# Mutating a minibinder against a STAS/SEC14 domain

The target is a STAS/SEC14 domain-containing protein from Streptomycetaceae.

Target sequence: MTTELDRDDFGRITHDPATGRLELEWFESTANMTDQDFRRSLDRLAELAEEHRPRHVVIDVTLFGFAPGPDTAHWREETIIPRYNDAGIEKFGFVMPPGSPPSGEPVPEPGADFPTGWFASRAALEAWLKQP

Starting binder sequence: MEEVKDPKEAWEKAKELLAEKAKERGIEVSKNIVLYEFFKKYREIAKDDPEFAKEVEPYLLVYFAIALSINPSLRKRLQ

Folding the sequences together gives this model.
């Protein structure tokens, strides 16, 4: 049973305890997002990951319209990724819009204990998440 | 890409290039375009304009690599 744990102007976070999945779905309003808004959203996702200890985290960037600045990207790497490690995340997946360039095999981001994958369909993401 | 390492600048440049080429074809591109609509319009133009695709791809790679943390294998296809 999937439950919405949080929602604001920029996205919603849902949780499915049966599959151990936490998902952030970004909204079109992210086209007007600030770096501070982005940091608040990722802080919230990390808090929920620490609380619920999901096996999998998914971020749906299909409707994403924002680019963080370099300081914010660095902050995510140094601050958020370690929190995901401590929460015990096993797989991190991005749902990309159709037609985005395919990425290679899932690999850890810098500092991550878990692989991250980028998928141009939910079906591909689901297949990967089911793998041992 | 060589001149741009800021994902904000890369995203804005990618949108600017898309909007310029789209205007020539009568395709409207919002300044607030999101990734889904961006790639939909990008594919429409790039299928018939490989020089446009070549021009835009470096900025998309900077955006993906830094803003979305997409792995290095994506960048290899442009080198």
């Amino acid at each position: 049973m999937t439950t919405e744990l949080d929602r604001d102007d920029f996205g919603r976070i849902t949780h499915d305890p049966a599959t151990g999945r936490l998902e952030l779905e970004w909204f079109e309003s992210t086209a007007n997002m600030t770096d501070q808004d982005f940091r608040r959203s990722l802080d919230r996702l990390a808090e929920l990951a620490e609380e619920h200890r999901p096996r999998h985290v998914v971020i749906d960037v299909t409707l994403f319209g924002f680019a963080p600045g370099p300081d914010t990207a660095h902050w995510r790497e140094e601050t958020i990724i370690p929190r995901y490690n401590d929460a015990g995340i096993e797989k991190f997946g991005f749902v990309m819009p159709p037609g985005s360039p395919p990425s290679g095999e899932p690999v850890p981001e810098p500092g991550a204990d878990f692989p991250t994958g980028w998928f141009a369909s939910r079906a591909a993401l689901e297949a990967w998440l089911k793998q041992p | 890409m060589e001149e741009v390492k800021d994902p904000k600048e890369a995203w804005e440049k990618a949108k600017e290039l898309l909007a310029e080429k789209a205007k020539e074809r009568g395709i409207e591109v919002s300044k607030n375009i999101v990734l889904y609509e961006f790639f939909k319009k990008y594919r429409e133009i790039a299928k018939d304009d490989p020089e446009f695709a070549k021009e835009v791809e470096p900025y998309l790679l900077v955006y993906f690599a830094i803003a979305l943390s997409i792995n290095p294998s994506l960048r290899k296809r442009l080198q």

All structures and binding outcomes here come from computer prediction, not from experiment.

## Around the target's Thr62 and Phe64

Binder Tyr36 lies against target Thr62, Pro97 and Pro98, Ala67 against Pro68, and Asn71 against Trp118. Are Tyr36Arg, Ala67Thr and Asn71Pro together neutral for predicted binding?

No, they are beneficial, and this design becomes the baseline. Arg36 leaves the prolines but keeps a backbone hydrogen bond with target Thr62, while Thr67 stays on Pro68. Pro71 adds target Val107 and may stiffen its own loop.

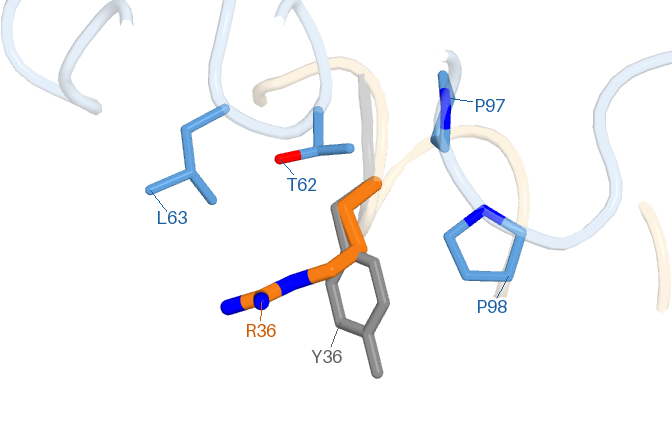
Tyr36Arg near target Thr62, Pro97 and Pro98, with the old side chain gray, the new one orange and target residues blue. The close-ups each come from a single predicted structure, whose polar contacts are dashed; the text counts only contacts that most of the models share.

Binder Asn32 touches target Ala31, Leu35 nestles among Val61, Phe64 and Pro97, and Tyr63 hydrogen-bonds to Phe66's backbone. True or false: Asn32Leu, Leu35Ser and Tyr63Gly would boost predicted affinity.

False; it drops sharply, and no reliable complex emerges. Removing two large side chains probably hollows out the interface, and glycine may weaken helix 3.

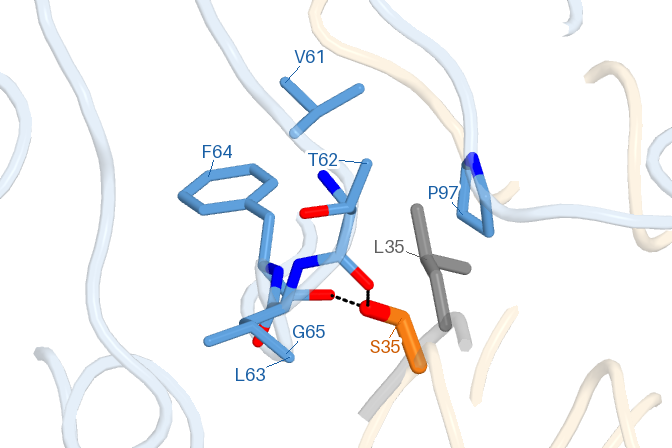
Leu35Ser near target Val61, Phe64 and Pro97.

Binder Asp6 meets target Pro70, Val34 sits against Glu28 and Leu63 through Gly65, Phe39 covers Pro97 and Gly99 through Pro101, and Arg77 grazes Pro102. How do Asp6Met, Val34Ile, Phe39Ser and Arg77Tyr affect modelled binding?

Very unfavourably: the binder's placement becomes uncertain. One plausible cause is that serine cannot cover the proline-rich loop as a flat ring does.

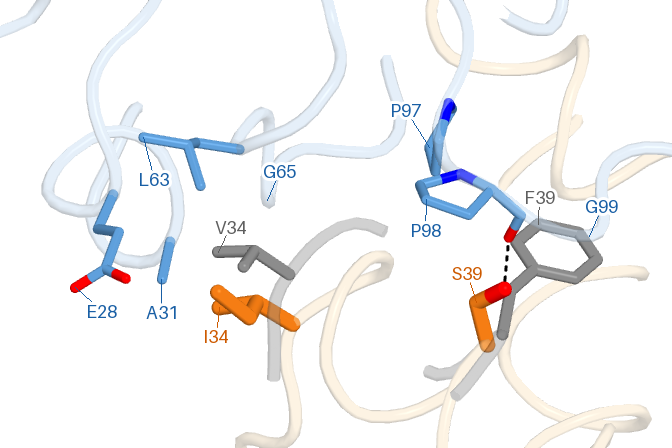
Val34Ile and Phe39Ser near target Leu63, Gly65, Pro97 and Gly99.

Binder Val34 adjoins target Leu63, the binder's own Phe64 rests on Met96 and Pro101, Pro71 touches Val107 and Trp118, and Ser73 has no lasting partner. Is the Val34Trp, Phe64Trp, Pro71Trp and Ser73Arg variant expected to bind weaker or stronger?

Much weaker, most likely, with no dependable binding arrangement. Three tryptophans may overcrowd sites shaped around smaller residues.

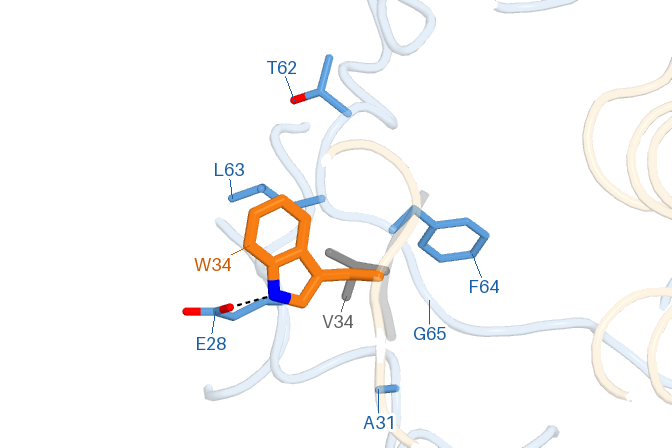
Val34Trp near target Glu28, Leu63 and Gly65.

## The target's Trp118 and Asp35

Binder Ile66 brushes target Ala73, Leu68 contacts Val61 and Met96, Ser69 hydrogen-bonds to Arg76 and Glu109, and Ile70 leans on Trp118. Do Ile66Ala, Leu68Met, Ser69Gly and Ile70Ala leave predicted binding unchanged?

No, they improve it, and all four enter the baseline. Met68 extends its packing to target Phe94 and Trp118, and Ala66 meets Pro68, while Gly69 and Ala70 make only light contact. Flexible methionine may fill this hydrophobic site better, perhaps helped by its smaller neighbours.

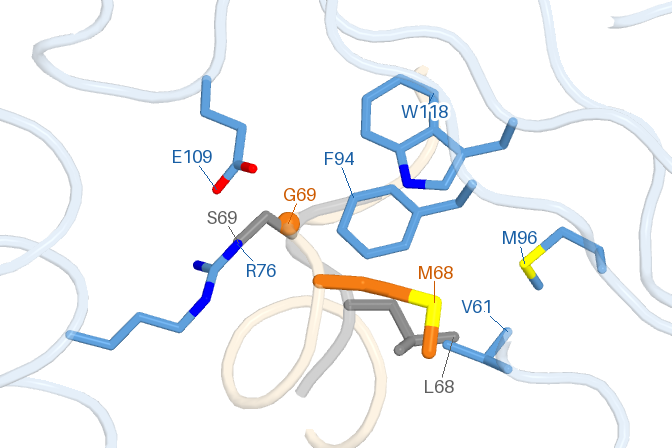
Leu68Met and Ser69Gly near target Phe94, Met96, Glu109 and Trp118.

Binder Lys8 forms a salt bridge with target Asp35, Leu35 packs against Val61, Phe64 and Pro97, and Ala65 skims Arg76. True or false: Lys8Leu, Leu35Asn and Ala65Leu would raise computed affinity.

False; it falls steeply, and the model cannot place the binder with confidence. Leucine cannot form the salt bridge, and polar asparagine probably suits the nonpolar patch poorly.

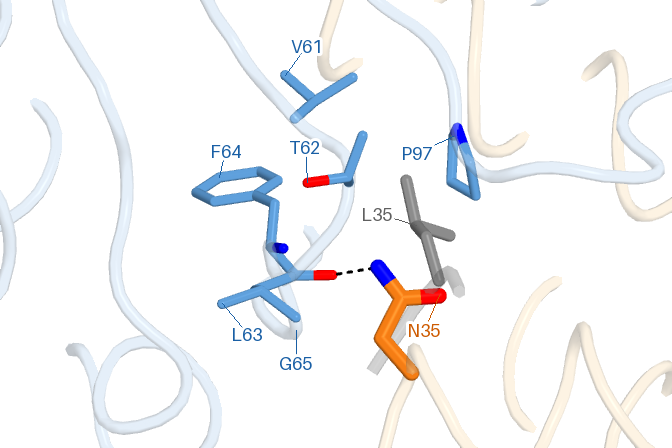
Leu35Asn near target Val61, Phe64 and Pro97.

Binder Pro7 touches target Pro70, Lys8 pairs with Asp35, and Met68 sits among Val61, Phe94, Met96 and Trp118. Characterise the predicted effect of Pro7Leu, Lys8Asp and Met68Gln.

Strongly unfavourable. Leu7 makes only glancing contacts, Asp8 loses the salt bridge and a hydrogen bond to target Ala67, and Gln68 stops packing against Met96 and Trp118. Reversing a paired charge and putting an amide in a greasy site are both likely costs.

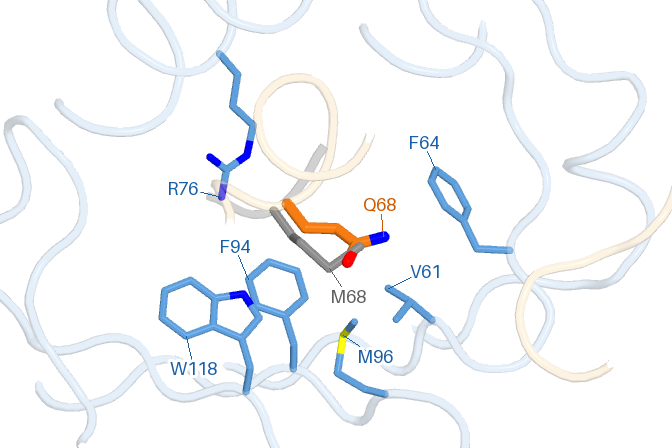
Met68Gln near target Phe94, Met96 and Trp118.

## The target's proline-rich loop and its neighbours

Binder Lys8 engages target Asp35, Val34 meets Leu63, Phe39 spans the Pro97 loop, and Ala66 touches Pro68. Would Lys8His, Val34Phe, Phe39Leu and Ala66Val weaken or strengthen modelled binding?

They weaken it greatly, leaving no trustworthy complex. Short, mostly uncharged histidine is probably a poor substitute for lysine, and the other mutations may spoil a close fit.

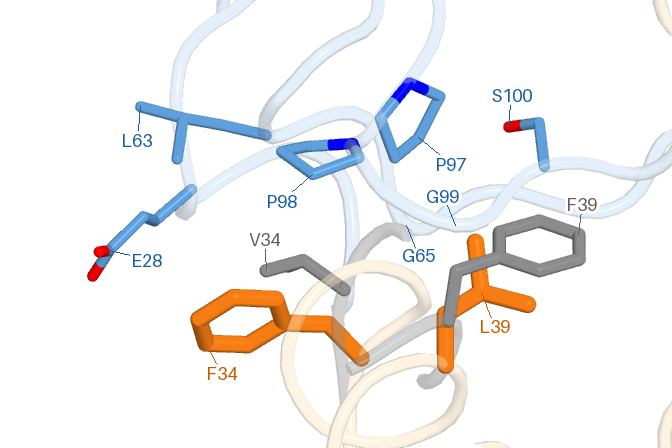
Phe39Leu and Val34Phe near target Leu63, Pro97 and Gly99.

Binder Asp6 touches target Pro70, and Phe39 lies along Pro97 and Gly99 through Pro101. Are Asp6Trp and Phe39Tyr predicted to be neutral?

No, they are highly detrimental. Both new residues keep their partners, but binder Pro7 leaves target Pro70 and Lys8 loses its hydrogen bond to Ala67. Tryptophan may displace helix 1, or tyrosine's hydroxyl may fit badly; the contacts cannot settle which.

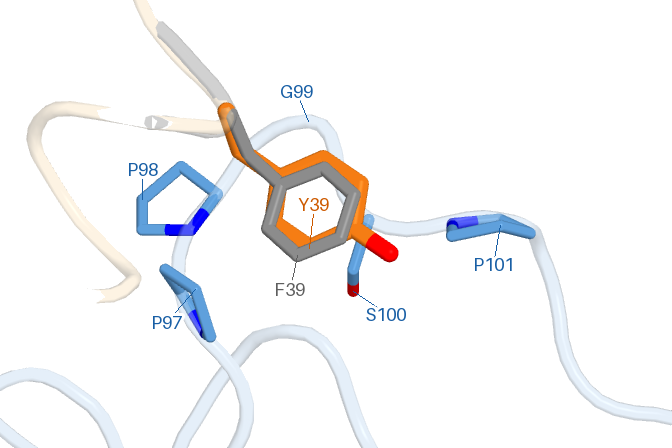
Phe39Tyr near target Pro97 through Pro101.

Binder Leu35 contacts target Val61, Phe64 and Pro97, Ala70 and Pro71 border Trp118, and Leu74 meets Pro101. True or false: Leu35Ser, Ala70His, Pro71Tyr and Leu74Met would increase expected affinity.

False; it decreases greatly. His70 reaches target Pro110, Tyr71 adds Met96 and Ser103, and Met74 stays on Pro101. Ser35 hydrogen-bonds to Phe64's backbone but loses the hydrophobic packing, which the new contacts apparently cannot replace.

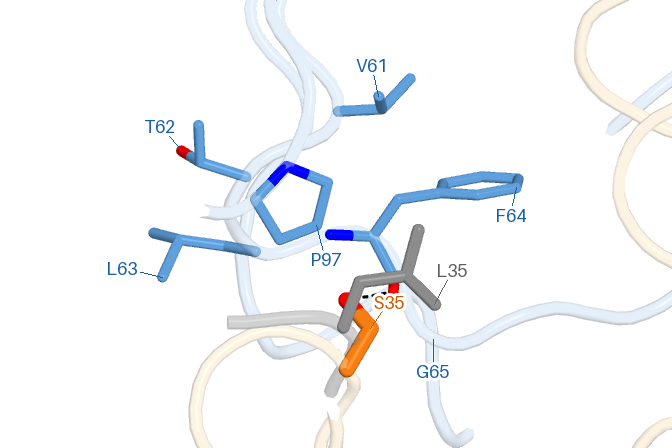
Leu35Ser beside target Val61, Phe64 and Pro97.

Binder Arg43 rests on target Gly99, and Ser73 hydrogen-bonds to Pro102's backbone. What do Arg43Ser and Ser73Glu do to predicted binding?

They improve it, and both join the baseline. Ser43 still touches target Gly99, while Glu73 lies against Pro102 and Ser103 and forms a backbone hydrogen bond with the latter. Binder Lys8 gains one with target Pro68. Closer seating, rather than charge pairing, may explain the gain.

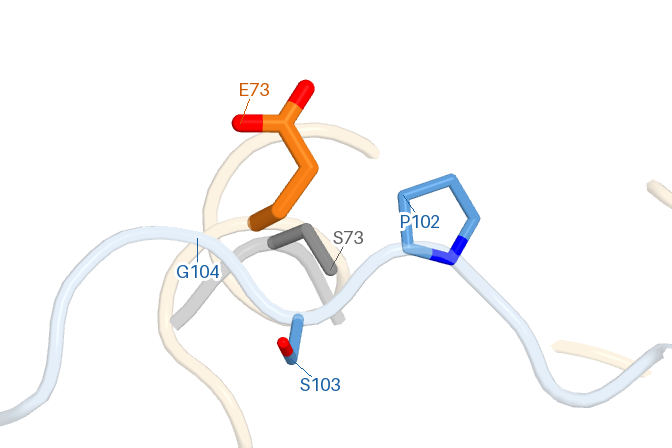
Ser73Glu near target Pro102, Ser103 and Gly104.

## The rim near the target's Arg76

Binder Ile27 has no consistent target contact, and Ala65 only brushes target Arg76. Is the Ile27Val and Ala65Asp variant expected to bind weaker or stronger?

Probably neither; it is roughly equal, and the baseline stays. Val27 remains clear of the target, and Asp65 forms no salt bridge with Arg76. Both seem too peripheral to matter.

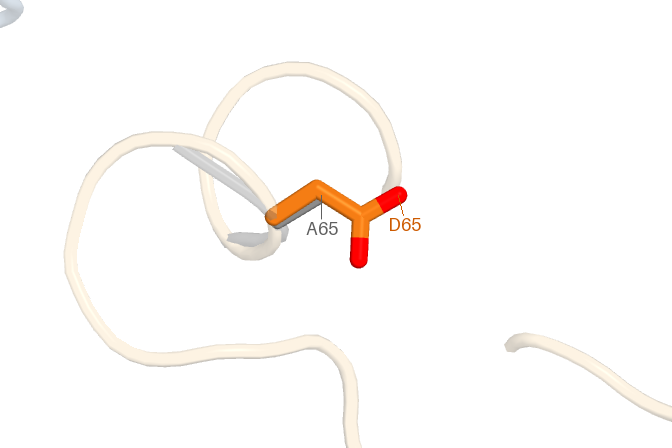
Ala65Asp, with no target residue close enough to be drawn.

Binder Gly69 lightly touches target Arg76, Glu109 and Trp118, while Glu73 contacts Pro102 and Ser103. Are Gly69Arg and Glu73Ala neutral in the prediction?

No, they are detrimental. Arg69 makes salt bridges with target Glu77 and Glu109 but approaches the like-charged Arg76, and Ala73 loses the backbone bond with Ser103. Repulsion and lost hydrogen bonding may outweigh the new pairings.

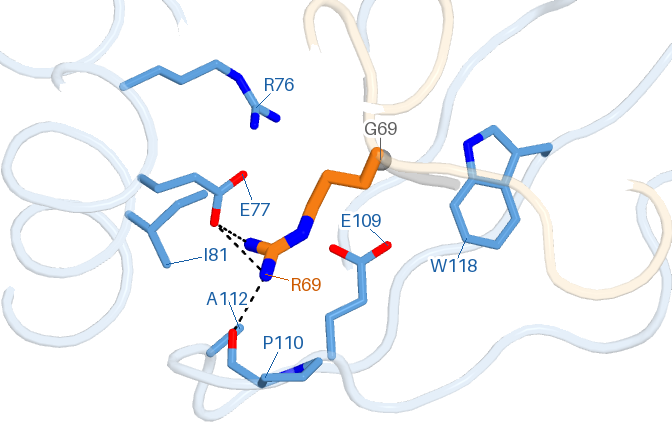
Gly69Arg near target Arg76, Glu77 and Glu109.

Binder Ile33 grazes target Gly65, Lys54 has no regular partner, and Ala65 skims Arg76. True or false: Ile33Val, Lys54Glu and Ala65Asp would boost predicted affinity.

False; it stays about level, and none is carried forward. The new residues remain just as distant, which probably explains why even a charge reversal is tolerated.

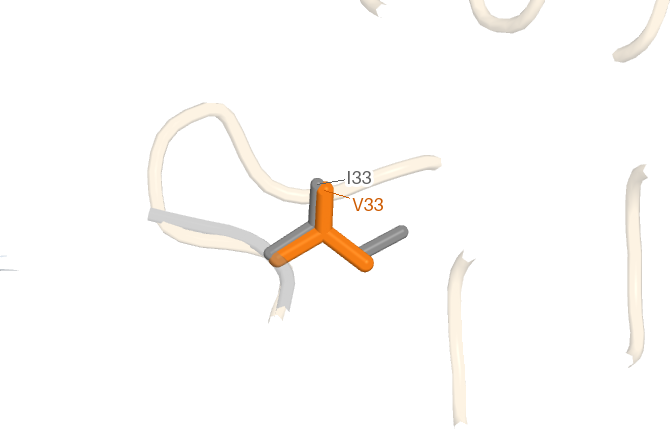
Ile33Val, with no target residue close enough to be drawn.

## The target's Phe64, Phe66 and Pro97

Binder Val34 contacts target Glu28 and Leu63 through Gly65, while Thr67 touches Phe64 and Pro68 and hydrogen-bonds through its backbone to Arg76. Characterise the effect of Val34Thr and Thr67Ala on computed binding.

Unfavourable: binding suffers. Thr34 loses target Phe64 and Gly65, and Ala67 retains only Pro68. Threonine has valine's shape, so its polarity may be a problem at position 34, though the losses at 67 could matter as much.

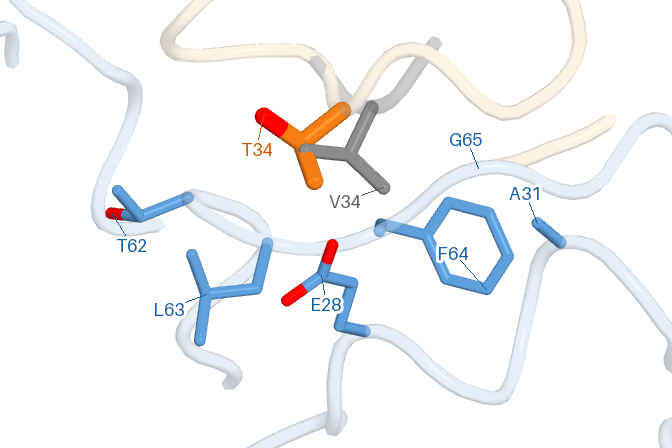
Val34Thr near target Leu63, Phe64 and Gly65.

Binder Tyr42 just reaches target Gly99, and Tyr63 packs against Phe66 and Ala67 while hydrogen-bonding to Phe66's backbone. Would Tyr42Leu and Tyr63Gln make modelled binding weaker or stronger?

Weaker, most likely. Leu42 drops out of contact, and Gln63 keeps the hydrogen bond but no longer packs against target Phe66. This suggests that the ring contributes along with the hydroxyl.

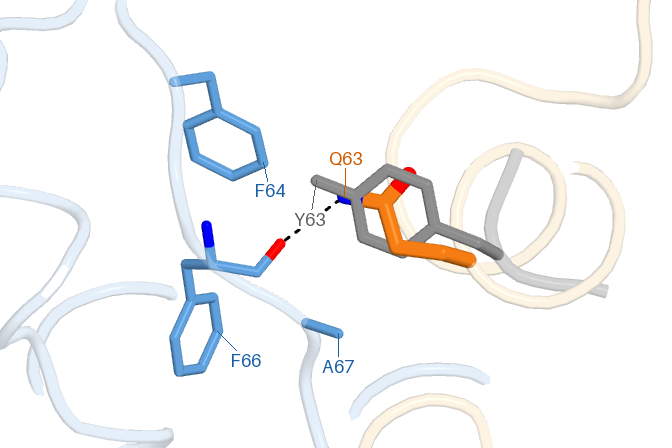
Tyr63Gln near target Phe64, Phe66 and Ala67.

Binder Phe39 covers target Pro97 and Gly99 through Pro101, and Leu74 brushes Pro102. Are Phe39Lys and Leu74Val predicted to be neutral?

No, they are detrimental. Lys39 keeps only target Pro97 and Ser100, Val74 loses touch, and binder Leu35 slips off target Val61 and Phe64. A flexible, charged chain probably covers this uncharged loop less well than a ring.

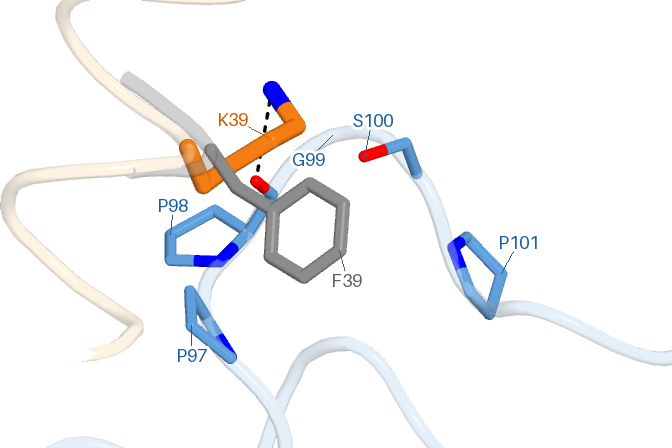
Phe39Lys near target Pro97, Ser100 and Pro101.

## What this target favours

The best design is the baseline from the Arg43Ser and Ser73Glu step, which also carries Tyr36Arg, Ile66Ala, Ala67Thr, Leu68Met, Ser69Gly, Ile70Ala and Asn71Pro. It is predicted to bind far better than the starting binder, with a confidently modelled interface.

Final binder sequence: MEEVKDPKEAWEKAKELLAEKAKERGIEVSKNIVLREFFKKYSEIAKDDPEFAKEVEPYLLVYFAATMGAPPELRKRLQ

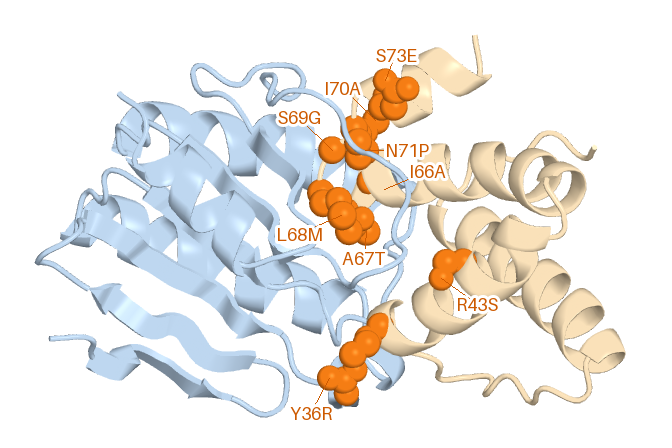
The final complex, with the target pale blue, the binder pale orange and side chains that differ from the start as orange spheres.

Every step combines mutations, so preferences at single positions are inferences. The predictions favour a hydrophobic centre on the binder: compact Val34 beside target Leu63, Leu35 against Val61 and Phe64, and flexible Met68 among Phe94, Met96 and Trp118. They favour rings too, with binder Phe39 and Phe64 on the target's Met96 to Pro101 stretch and Tyr63 against Phe66.

Around that centre, they favour positive Lys8 opposite target Asp35, Thr67 near Pro68, small residues at binder positions 66, 69 and 70, Pro71 on Trp118, and Glu73 along Ser103. Peripheral positions 27, 33, 54 and 65 tolerate some change without gain. The predictions argue against polar replacements in the hydrophobic centre, extra bulk at close-fitting sites, loss of Lys8's charge, and a positive side chain beside target Arg76.